# Reading the Ankyrin Interface, One Nanobody Mutant at a Time

We began with two sequences, each numbered straight along its own chain.

Target, Ankyrin (possibly one domain of it): MREFAGEFETHLTVAAGSVAGDEGRIRRWAERHRVKYTRIVLDRGAVPDQPMLTVRGRGALSAQRAAASAWVERLGAEGFAVARVKIEATPWNADVPRTAAEARALPPGCYFEHHVKLALADGTEVATVRALAERHEAHVSRNARRALRATGRAGGQRGAAGGDGSDGRPARGHERFVTQRCRDVGRPEARRRLDALLDALATAGFEAVEVEEEFVVHDDRPQLDAGWIRERTRIRTVPRGERRTDVRADEPADAR

Binder, a nanobody, as it stood at the start: QVKLEESGGGSVQAGGSLRLSCAASGHIKGPYFMGWFRQVPGKEREGVARILTSGSSTWYADSVRDRFTISQDNAKNTVYLQMNSLKLEDTAIYYCTLSKTGSRLYPESVDVWGQGTQVTVSS

This is the structural model for those sequences.
């Protein structure tokens, strides 16, 4: 099994129902445990509200899986139901595919993912951003807790010391995230696709203020993206004896 | 084929100032980030500041915020790092960087590195 040695982020999506009405509790829990909490709202799809915890780590994938399982248990003990575990390497970790052939040899839960944070001017139609993004196999979301602060002053965005939630952004605007997925490709092709997306966004006048490249090495519930990301399902032959990572194996078989 | 040429390093007493410059040459397509990483011998390279060259978005490491200012002259494909109120811990080799993604955490995301310029802060 490939270990993708290097840097990792683990995203734990918590079922929205388990934080409904008391977001303060999970936020305080996250602060106490020194994990990042973000509430993501997908632009569309079957499960748009995705409260998410992020944990960083180093080493090997097997250690990250074990750590993720421990986090799921701790969260469950506090009444926070984890609906999805997603483990991301950097594109520069060991064993990240350099060719399409190498990528196709990996489990279907492995793919490149790029996150582009846009600072959008007031009045920008999100549908315009969505249409552009979708031509590049990318999809729109936002952080539910973060809105660009509106001001009464006219002005452009200021780059230096620009707003952390409370300050001197001079014009109304809002942030959106554009998430691009690249399956069955190596790192050079994934980067070419990212570059094309960035060029298209820039040509259309959308300012990309953050760009992150990731390689997903474990995703146990991609179904949470149903209706948000339009991906072709890869068909592969599963080797005999391979354990399924289906969440159903961990659920009570009689529950609905 | 893009090359970065740095200048402005040197020695200064604590509390003093230096200004680094970095000129990019060669064929550069589309928007990109320019900035600086720094390295103390025996330690990993760390991000210092970056700027999006097609806009005004900037980022600073917490250790330099409010003391360092990154700016640009797009007509010359040049960025500047004004370093004020220098401290002993600012002593390092400063590398100019260019990257399409602008990651501030991962030196591996850097597409082009400058040769490095020494900054030495003495008491």
């Amino acid at each position: 099994m490939r270990e993708f040695a290097g840097e990792f982020e683990t995203h734990l999506t918590v079922a929205a129902g388990s934080v409904a009405g008391d977001e303060g509790r999970i936020r305080r829990w996250a602060e106490r445990h020194r994990v990042k909490y973000t509430r993501i709202v997908l632009d569309r799809g079957a499960v748009p509200d995705q409260p998410m915890l992020t944990v960083r780590g180093r080493g090997a994938l097997s250690a990250q899986r074990a750590a993720a399982s421990a986090w799921v248990e701790r969260l469950g003990a506090e009444g926070f139901a984890v609906a999805r575990v997603k483990i991301e390497a950097t594109p520069w970790n060991a064993d990240v595919p350099r060719t399409a052939a190498e990528a196709r040899a990996l489990p279907p839960g492995c793919y490149f993912e790029h996150h582009v944070k846009l600072a959008l001017a007031d009045g920008t139609e999100v549908a315009t951003v969505r249409a552009l993004a979708e031509r590049h196999e990318a999809h729109v979301s936002r952080n539910a807790r973060r809105a660009l602060r509106a001001t009464g002053r006219a002005g452009g965005q200021r780059g230096a010391a620009g707003g952390d939630g409370s300050d001197g952004r001079p014009a109304r605007g809002h942030e959106r995230f554009v998430t691009q997925r690249c399956r069955d490709v190596g790192r050079p092709e994934a980067r070419r696709r990212l570059d094309a997306l960035l060029d298209a966004l820039a040509t259309a006048g959308f300012e990309a203020v953050e760009v992150e490249e990731e390689f997903v090495v474990h995703d146990d519930r991609p179904q949470l993206d149903a209706g948000w990301i339009r991906e072709r399902t890869r068909i592969r032959t599963v080797p005999r004896g391979e354990r399924r990572t289906d969440v159903r194996a961990d659920e009570p078989a009689d529950a609905r | 084929q893009v090359k970065l040429e740095e200048s402005g390093g040197g020695s200064v007493q604590a509390g003093g100032s230096l200004r680094l410059s970095c000129a990019a040459s060669g064929h550069i397509k589309g928007p990109y980030f320019m900035g600086w990483f720094r390295q103390v011998p025996g330690k990993e390279r760390e991000g210092v500041a970056r700027i999006l060259t097609s806009g005004s978005s900037t980022w600073y490491a917490d250790s330099v915020r409010d003391r360092f200012t990154i700016s640009q002259d797009n007509a010359k494909n040049t960025v500047y790092l004004q370093m004020n109120s220098l401290k002993l811990e600012d002593t390092a080799i400063y590398y100019c960087t260019l990257s399409k993604t602008g990651s501030r955490l991962y030196p591996e995301s850097v597409d082009v590195w400058g040769q490095g310029t020494q900054v030495t802060v003495s008491s």

Every structure and every ranking here came from computation; nothing was measured at the bench, so real binding remained unknown.

The site combined target helix residues R191 to A202, a strand running from V209 to E213, and a loop patch at T90 and W92. In the starting model, binder K100 paired with target D199, R104 with E210, and D111 with R191. Binder Y106, E108 and S109 gathered around W92. Each mutant below was compared with the incumbent, the best design so far.

## The V209 edge and its surroundings

The first mutant carried S57V/D111Q. In the second binder loop, S57 had packed on target V209; in the third, D111 had formed a salt bridge with R191. The result was a large predicted loss, and the start remained the incumbent. The model gave no trustworthy placement for the new side chains. Glutamine has no charge to pair with R191, which may have contributed.

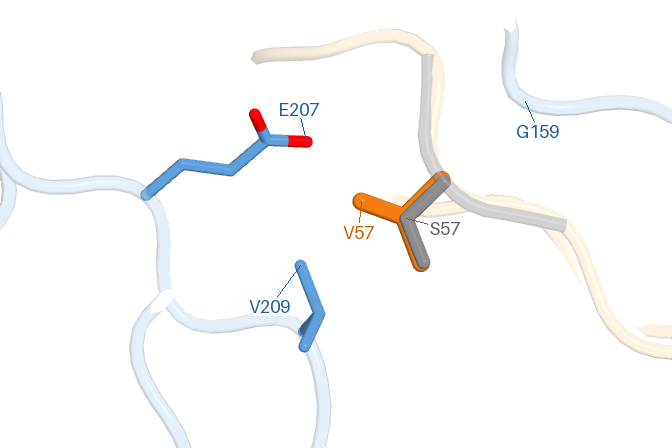
S57V laid onto the earlier design's pose, near target G159, E207 and V209; old side chain gray, new one orange, target residues blue. Only one of the repeated predictions is pictured each time, with dashes for its possible hydrogen bonds; the text follows the consensus of the predictions, so the two can differ.

Next came G30D/T58Q, in the first and second loops. Neither original residue had a steady target contact. Predicted affinity was lower, and the start was kept. With no reliable pose for the mutant, the contacts did not explain why.

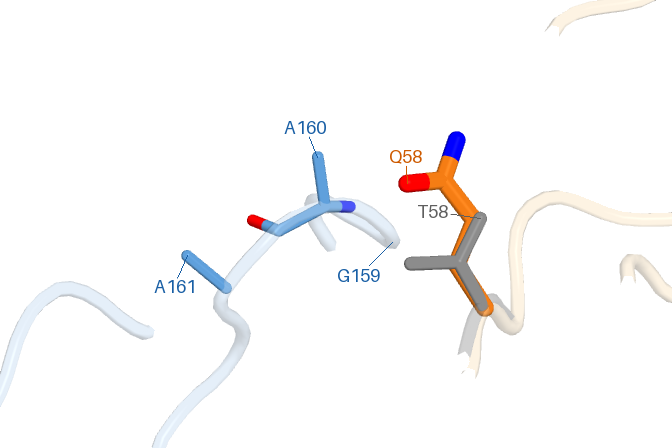
T58Q laid onto the earlier design's pose, with target G159, A160 and A161.

## The strand from E210 to E213

T101I/R104I changed two third-loop residues. T101 had packed on target V211 and E213, while R104 had paired with E210. This mutant was expected to reduce affinity greatly, so the start stayed in place. Its new contacts could not be read with confidence. Isoleucine at 104 could not replace the charge facing E210, a plausible part of the loss.

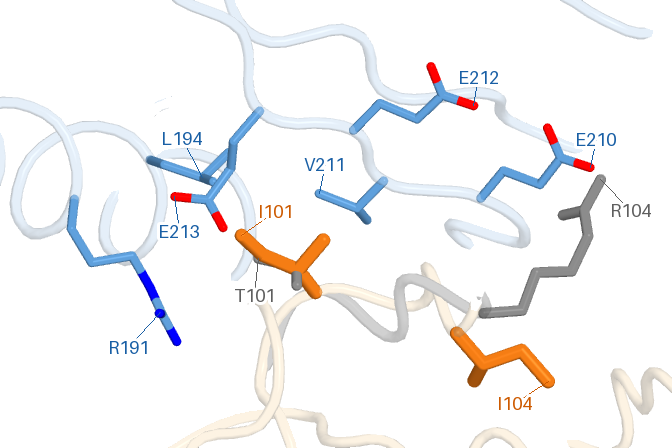
T101I and R104I laid onto the earlier design's pose, with target R191, L194, E210, V211, E212 and E213.

## The first loop over E207 to V211

P31I/F33R moved attention to the first loop. P31 had only grazed target A202, and F33 had made slight contact with A208, V209 and V211. Here came a predicted gain, and the mutant became the incumbent. The pose shifted: I31 packed on E207, R33 hydrogen-bonded to the backbone of V209, and binder S54 and S56 each gained a hydrogen bond to E207. The added polar contacts may have helped, though the two mutations were not separated.

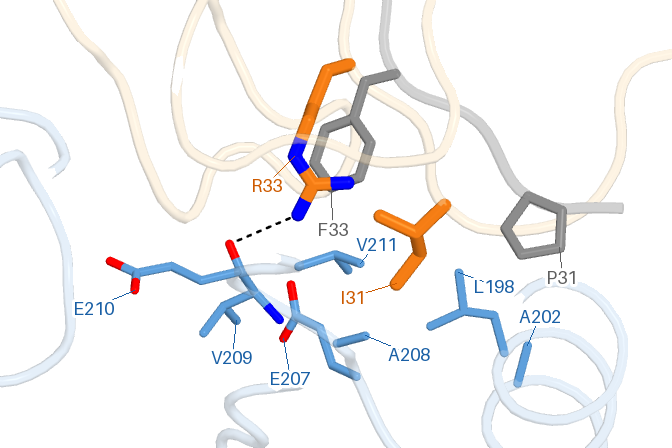
P31I and F33R, with target L198, A202, E207, A208, V209, E210 and V211.

On that new incumbent, I31F/K100R replaced the isoleucine touching E207 and the lysine that packed on L198 and paired with D199. Predicted affinity rose again, and this mutant was carried forward. F31 had no steady contact, but R100 now paired with both D195 and D199 and kept L198, despite lying close to the like-charged R191. The shifted pose also brought binder Y32 onto A208 and V211, while the S54 and S56 bonds to E207 disappeared. The second acidic partner for R100 was a likely contributor.

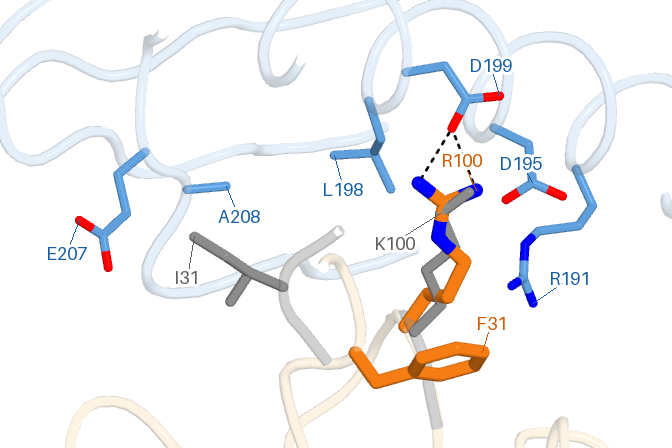
I31F and K100R, with target R191, D195, L198, D199, E207 and A208.

## Y32, T101 and the central strand

Y32W/T101I altered Y32, which packed on target A208 and V211, and T101, which packed on L194, V211 and E213 and hydrogen-bonded to E213. The mutant brought a large predicted loss; the incumbent held. W32 reached E210 and V211, and I101 kept its packing while adding R191. What I101 lacked was a side chain able to hydrogen-bond to E213, one possible cost.

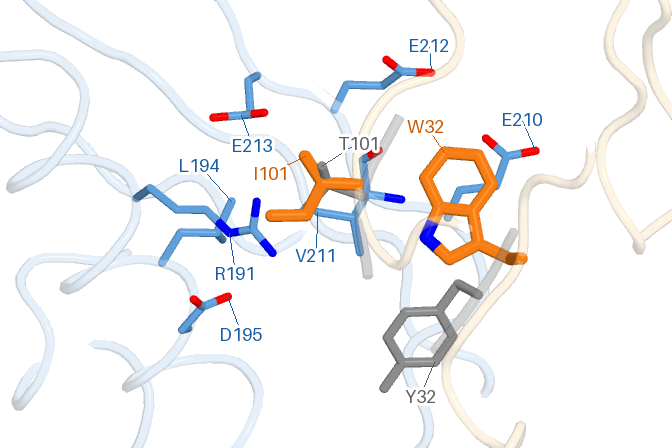
Y32W and T101I, with target R191, L194, D195, E210, V211, E212 and E213.

The next mutant, Y32F/S56D/G102F/E108K, again touched Y32. S56 had lain at the fringe of E210, G102 had shared a backbone-to-backbone hydrogen bond with V211, and E108 had packed on W92. Affinity was predicted to fall sharply, and the incumbent was unchanged. No dependable pose emerged. Aspartate at 56 would have put negative charge near E210, but four simultaneous mutations left the cause open.

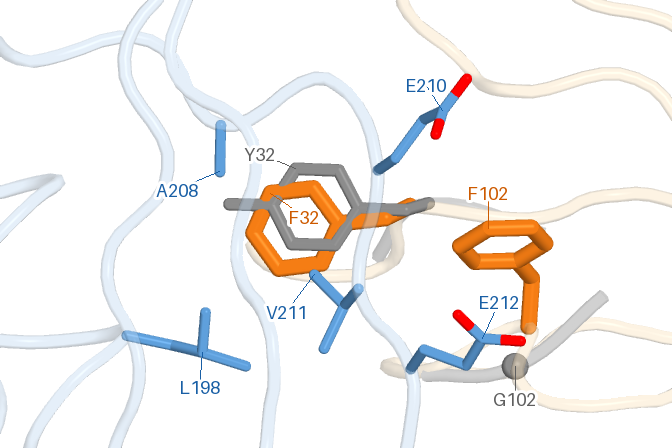
Y32F and G102F, with target L198, A208, E210, V211 and E212.

## From E213 across to W92

T101I/Y106D returned to T101 and its contacts with L194, V211 and E213. It also replaced Y106, which packed on T90 and W92 and hydrogen-bonded to E7. Predicted affinity was far lower, so nothing was carried forward. The new contacts were too uncertain to interpret. Losing the aromatic ring beside W92 was a reasonable suspect.

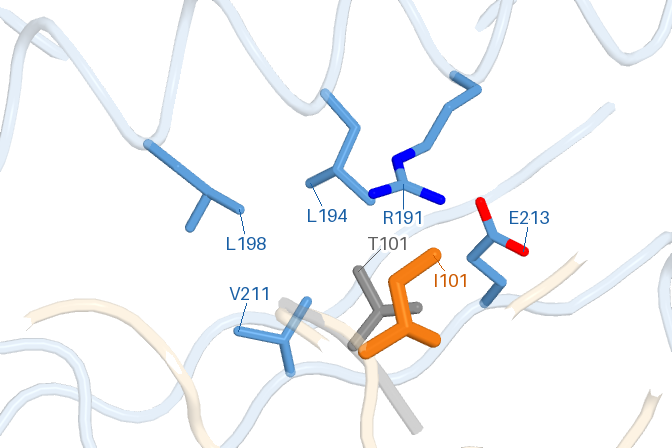
T101I, with target R191, L194, L198, V211 and E213.

## A208 and the R191 salt bridge

Y32K/D111V replaced the tyrosine on A208 and V211 and the aspartate paired with R191. The computed outcome was another large loss, leaving the incumbent as it was. K32 still packed on A208 and hydrogen-bonded to its backbone, but V111 only brushed R191. In a shifted pose, Y106 gained a hydrogen bond to E213, while S103 lost its bonds to E212. Valine's inability to form a salt bridge may have mattered.

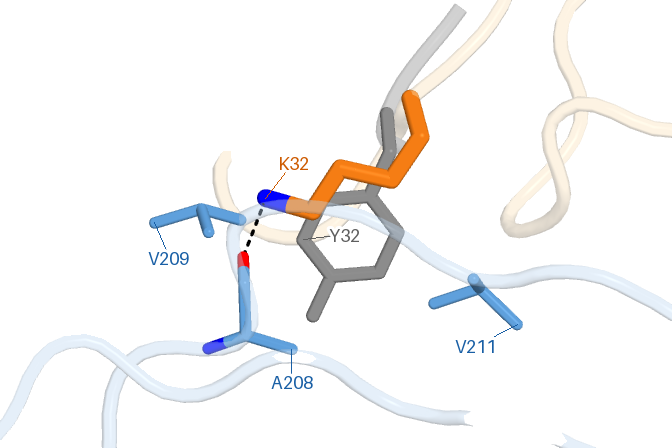
Y32K, with target A208, V209 and V211.

## The first loop meets the helix

K29P/F31I/R33F/T101S combined three first-loop mutations with one in the third. K29, F31 and R33 had no steady target contacts; T101 packed on L194, V211 and E213 and hydrogen-bonded to E213. This was a predicted gain, and the mutant became the incumbent. I31 now packed on L198, L201, A202 and A208, and F33 on V211. S101 kept V211, E213 and the hydrogen bond, while P29 touched nothing steadily. Binder L52 gained A208 and V209 as Y32 left the strand. Greater nonpolar burial by the first loop was a likely benefit, but no single mutation could be credited.

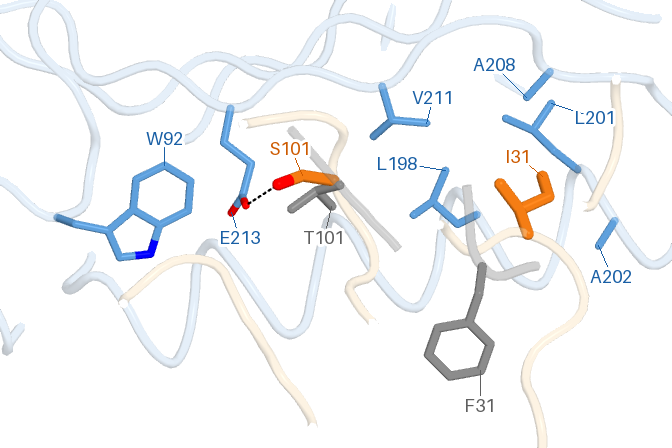
F31I and T101S, with target W92, L198, L201, A202, A208, V211 and E213.

I31V/R100L then tested that nonpolar contact and R100, which packed on R191 and L198 and paired with D195 and D199. The mutant was expected to reduce affinity severely, and the incumbent survived. Its pose was not reliable enough to list new contacts. Leucine's missing positive charge, opposite two aspartates, offered a plausible reason.

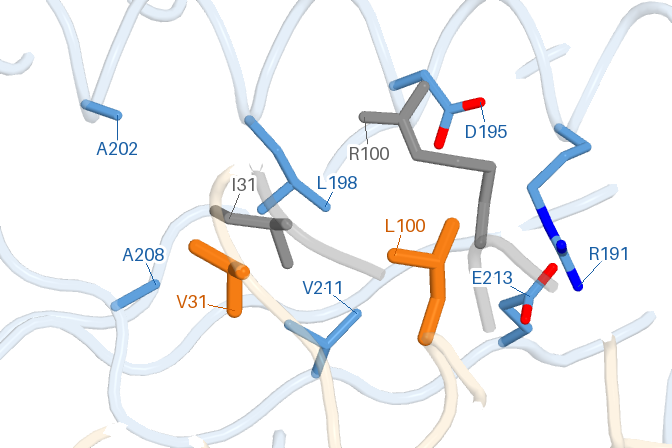
I31V and R100L, with target R191, D195, L198, A202, A208, V211 and E213.

## The charged helix and the W92 patch

S54T/R100K/E108D/D111L changed four contacting residues. S54 hydrogen-bonded to the backbone of A208; R100 paired with D195 and D199; E108 packed on W92 and bonded to it through its own backbone; D111 paired with R191. A large predicted loss followed, with no change of incumbent. T54 barely reached A208, K100 kept only a backbone hydrogen bond to R191, D108 retained W92 packing alone, and L111 had no steady contact. I31 also lost L198, L201 and A202. The missing salt bridges probably hurt, though their separate shares were unknown.

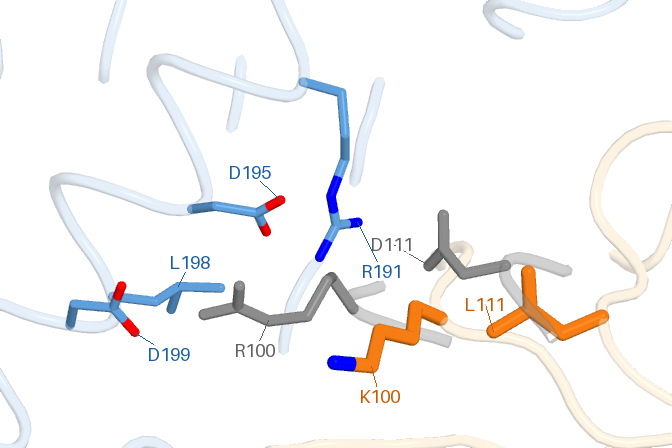
R100K and D111L, with target R191, D195, L198 and D199.

Y106I/S109K addressed the loop patch, where Y106 had packed on T90 and W92 and S109 on W92. Predicted affinity dropped steeply, and the incumbent stayed. No firm pose was available. Isoleucine lacks the aromatic ring that tyrosine offered W92, a possible reason.

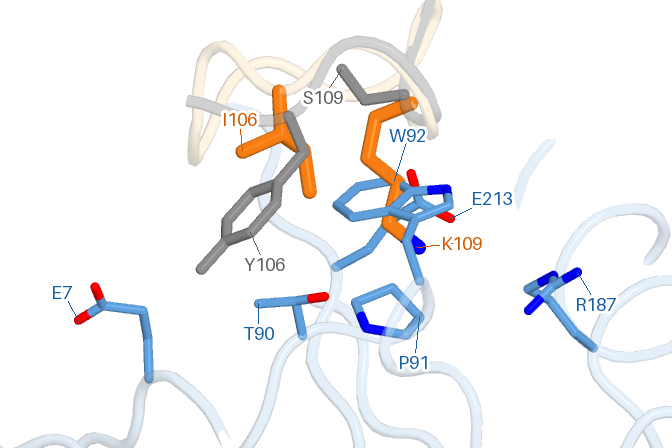
Y106I and S109K laid onto the earlier design's pose, with target E7, T90, P91, W92, R187 and E213.

S54K/R100Y replaced the serine bonded to A208's backbone and the arginine paired with D195 and D199. This, too, was a large predicted loss, and the incumbent was retained. The model could not place the new side chains confidently. Tyrosine would not normally supply the positive charge those aspartates had faced.

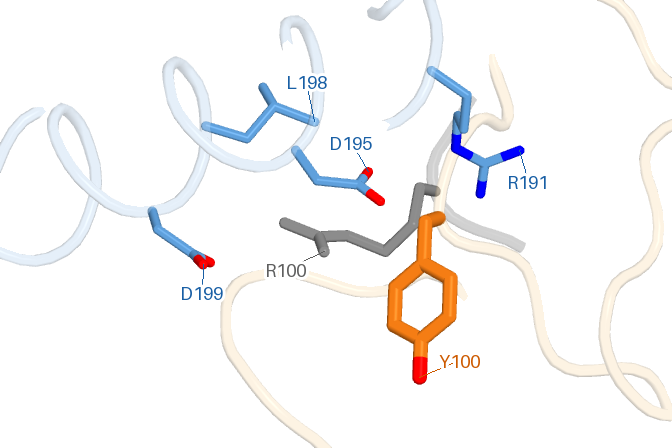
R100Y, with target R191, D195, L198 and D199.

The overall best was therefore the K29P/F31I/R33F/T101S mutant, with a large predicted gain over the start. Relative to that start, it carried K29P/P31I/K100R/T101S; position 33 had returned to phenylalanine.

Final binder: QVKLEESGGGSVQAGGSLRLSCAASGHIPGIYFMGWFRQVPGKEREGVARILTSGSSTWYADSVRDRFTISQDNAKNTVYLQMNSLKLEDTAIYYCTLSRSGSRLYPESVDVWGQGTQVTVSS

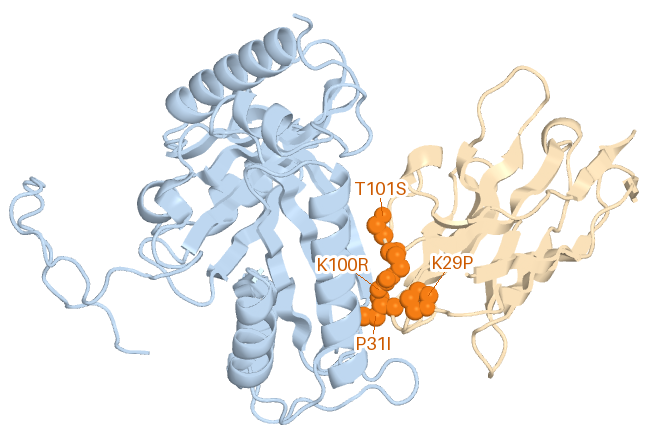
The whole final complex, target pale blue and binder pale orange, with side chains that differ from the start shown as orange spheres.

## What this target wants from a binder

The predictions favored arginine at binder position 100, facing target D195 and D199; leucine, lysine and tyrosine there all appeared in losing combinations. They also favored keeping aspartate at 111 opposite R191, since every uncharged replacement tried came with a large loss. At 101, a small hydroxyl side chain looked suitable for E213, whereas isoleucine repeatedly accompanied losses. None of these effects was isolated.

Near W92, the safer choice was to retain aromatic Y106, along with E108 and S109. In the first loop, I31 suited the nonpolar surface around L198, L201 and A202. Position 33 was less settled: arginine and phenylalanine each appeared in a gain, in different poses. S54 and S57 were worth keeping for their hydrogen bonds to the backbones of A208 and V209. The main things to avoid were removing charge opposite the helix and stripping aromatic character beside W92, with the caution that companion mutations blurred each lesson.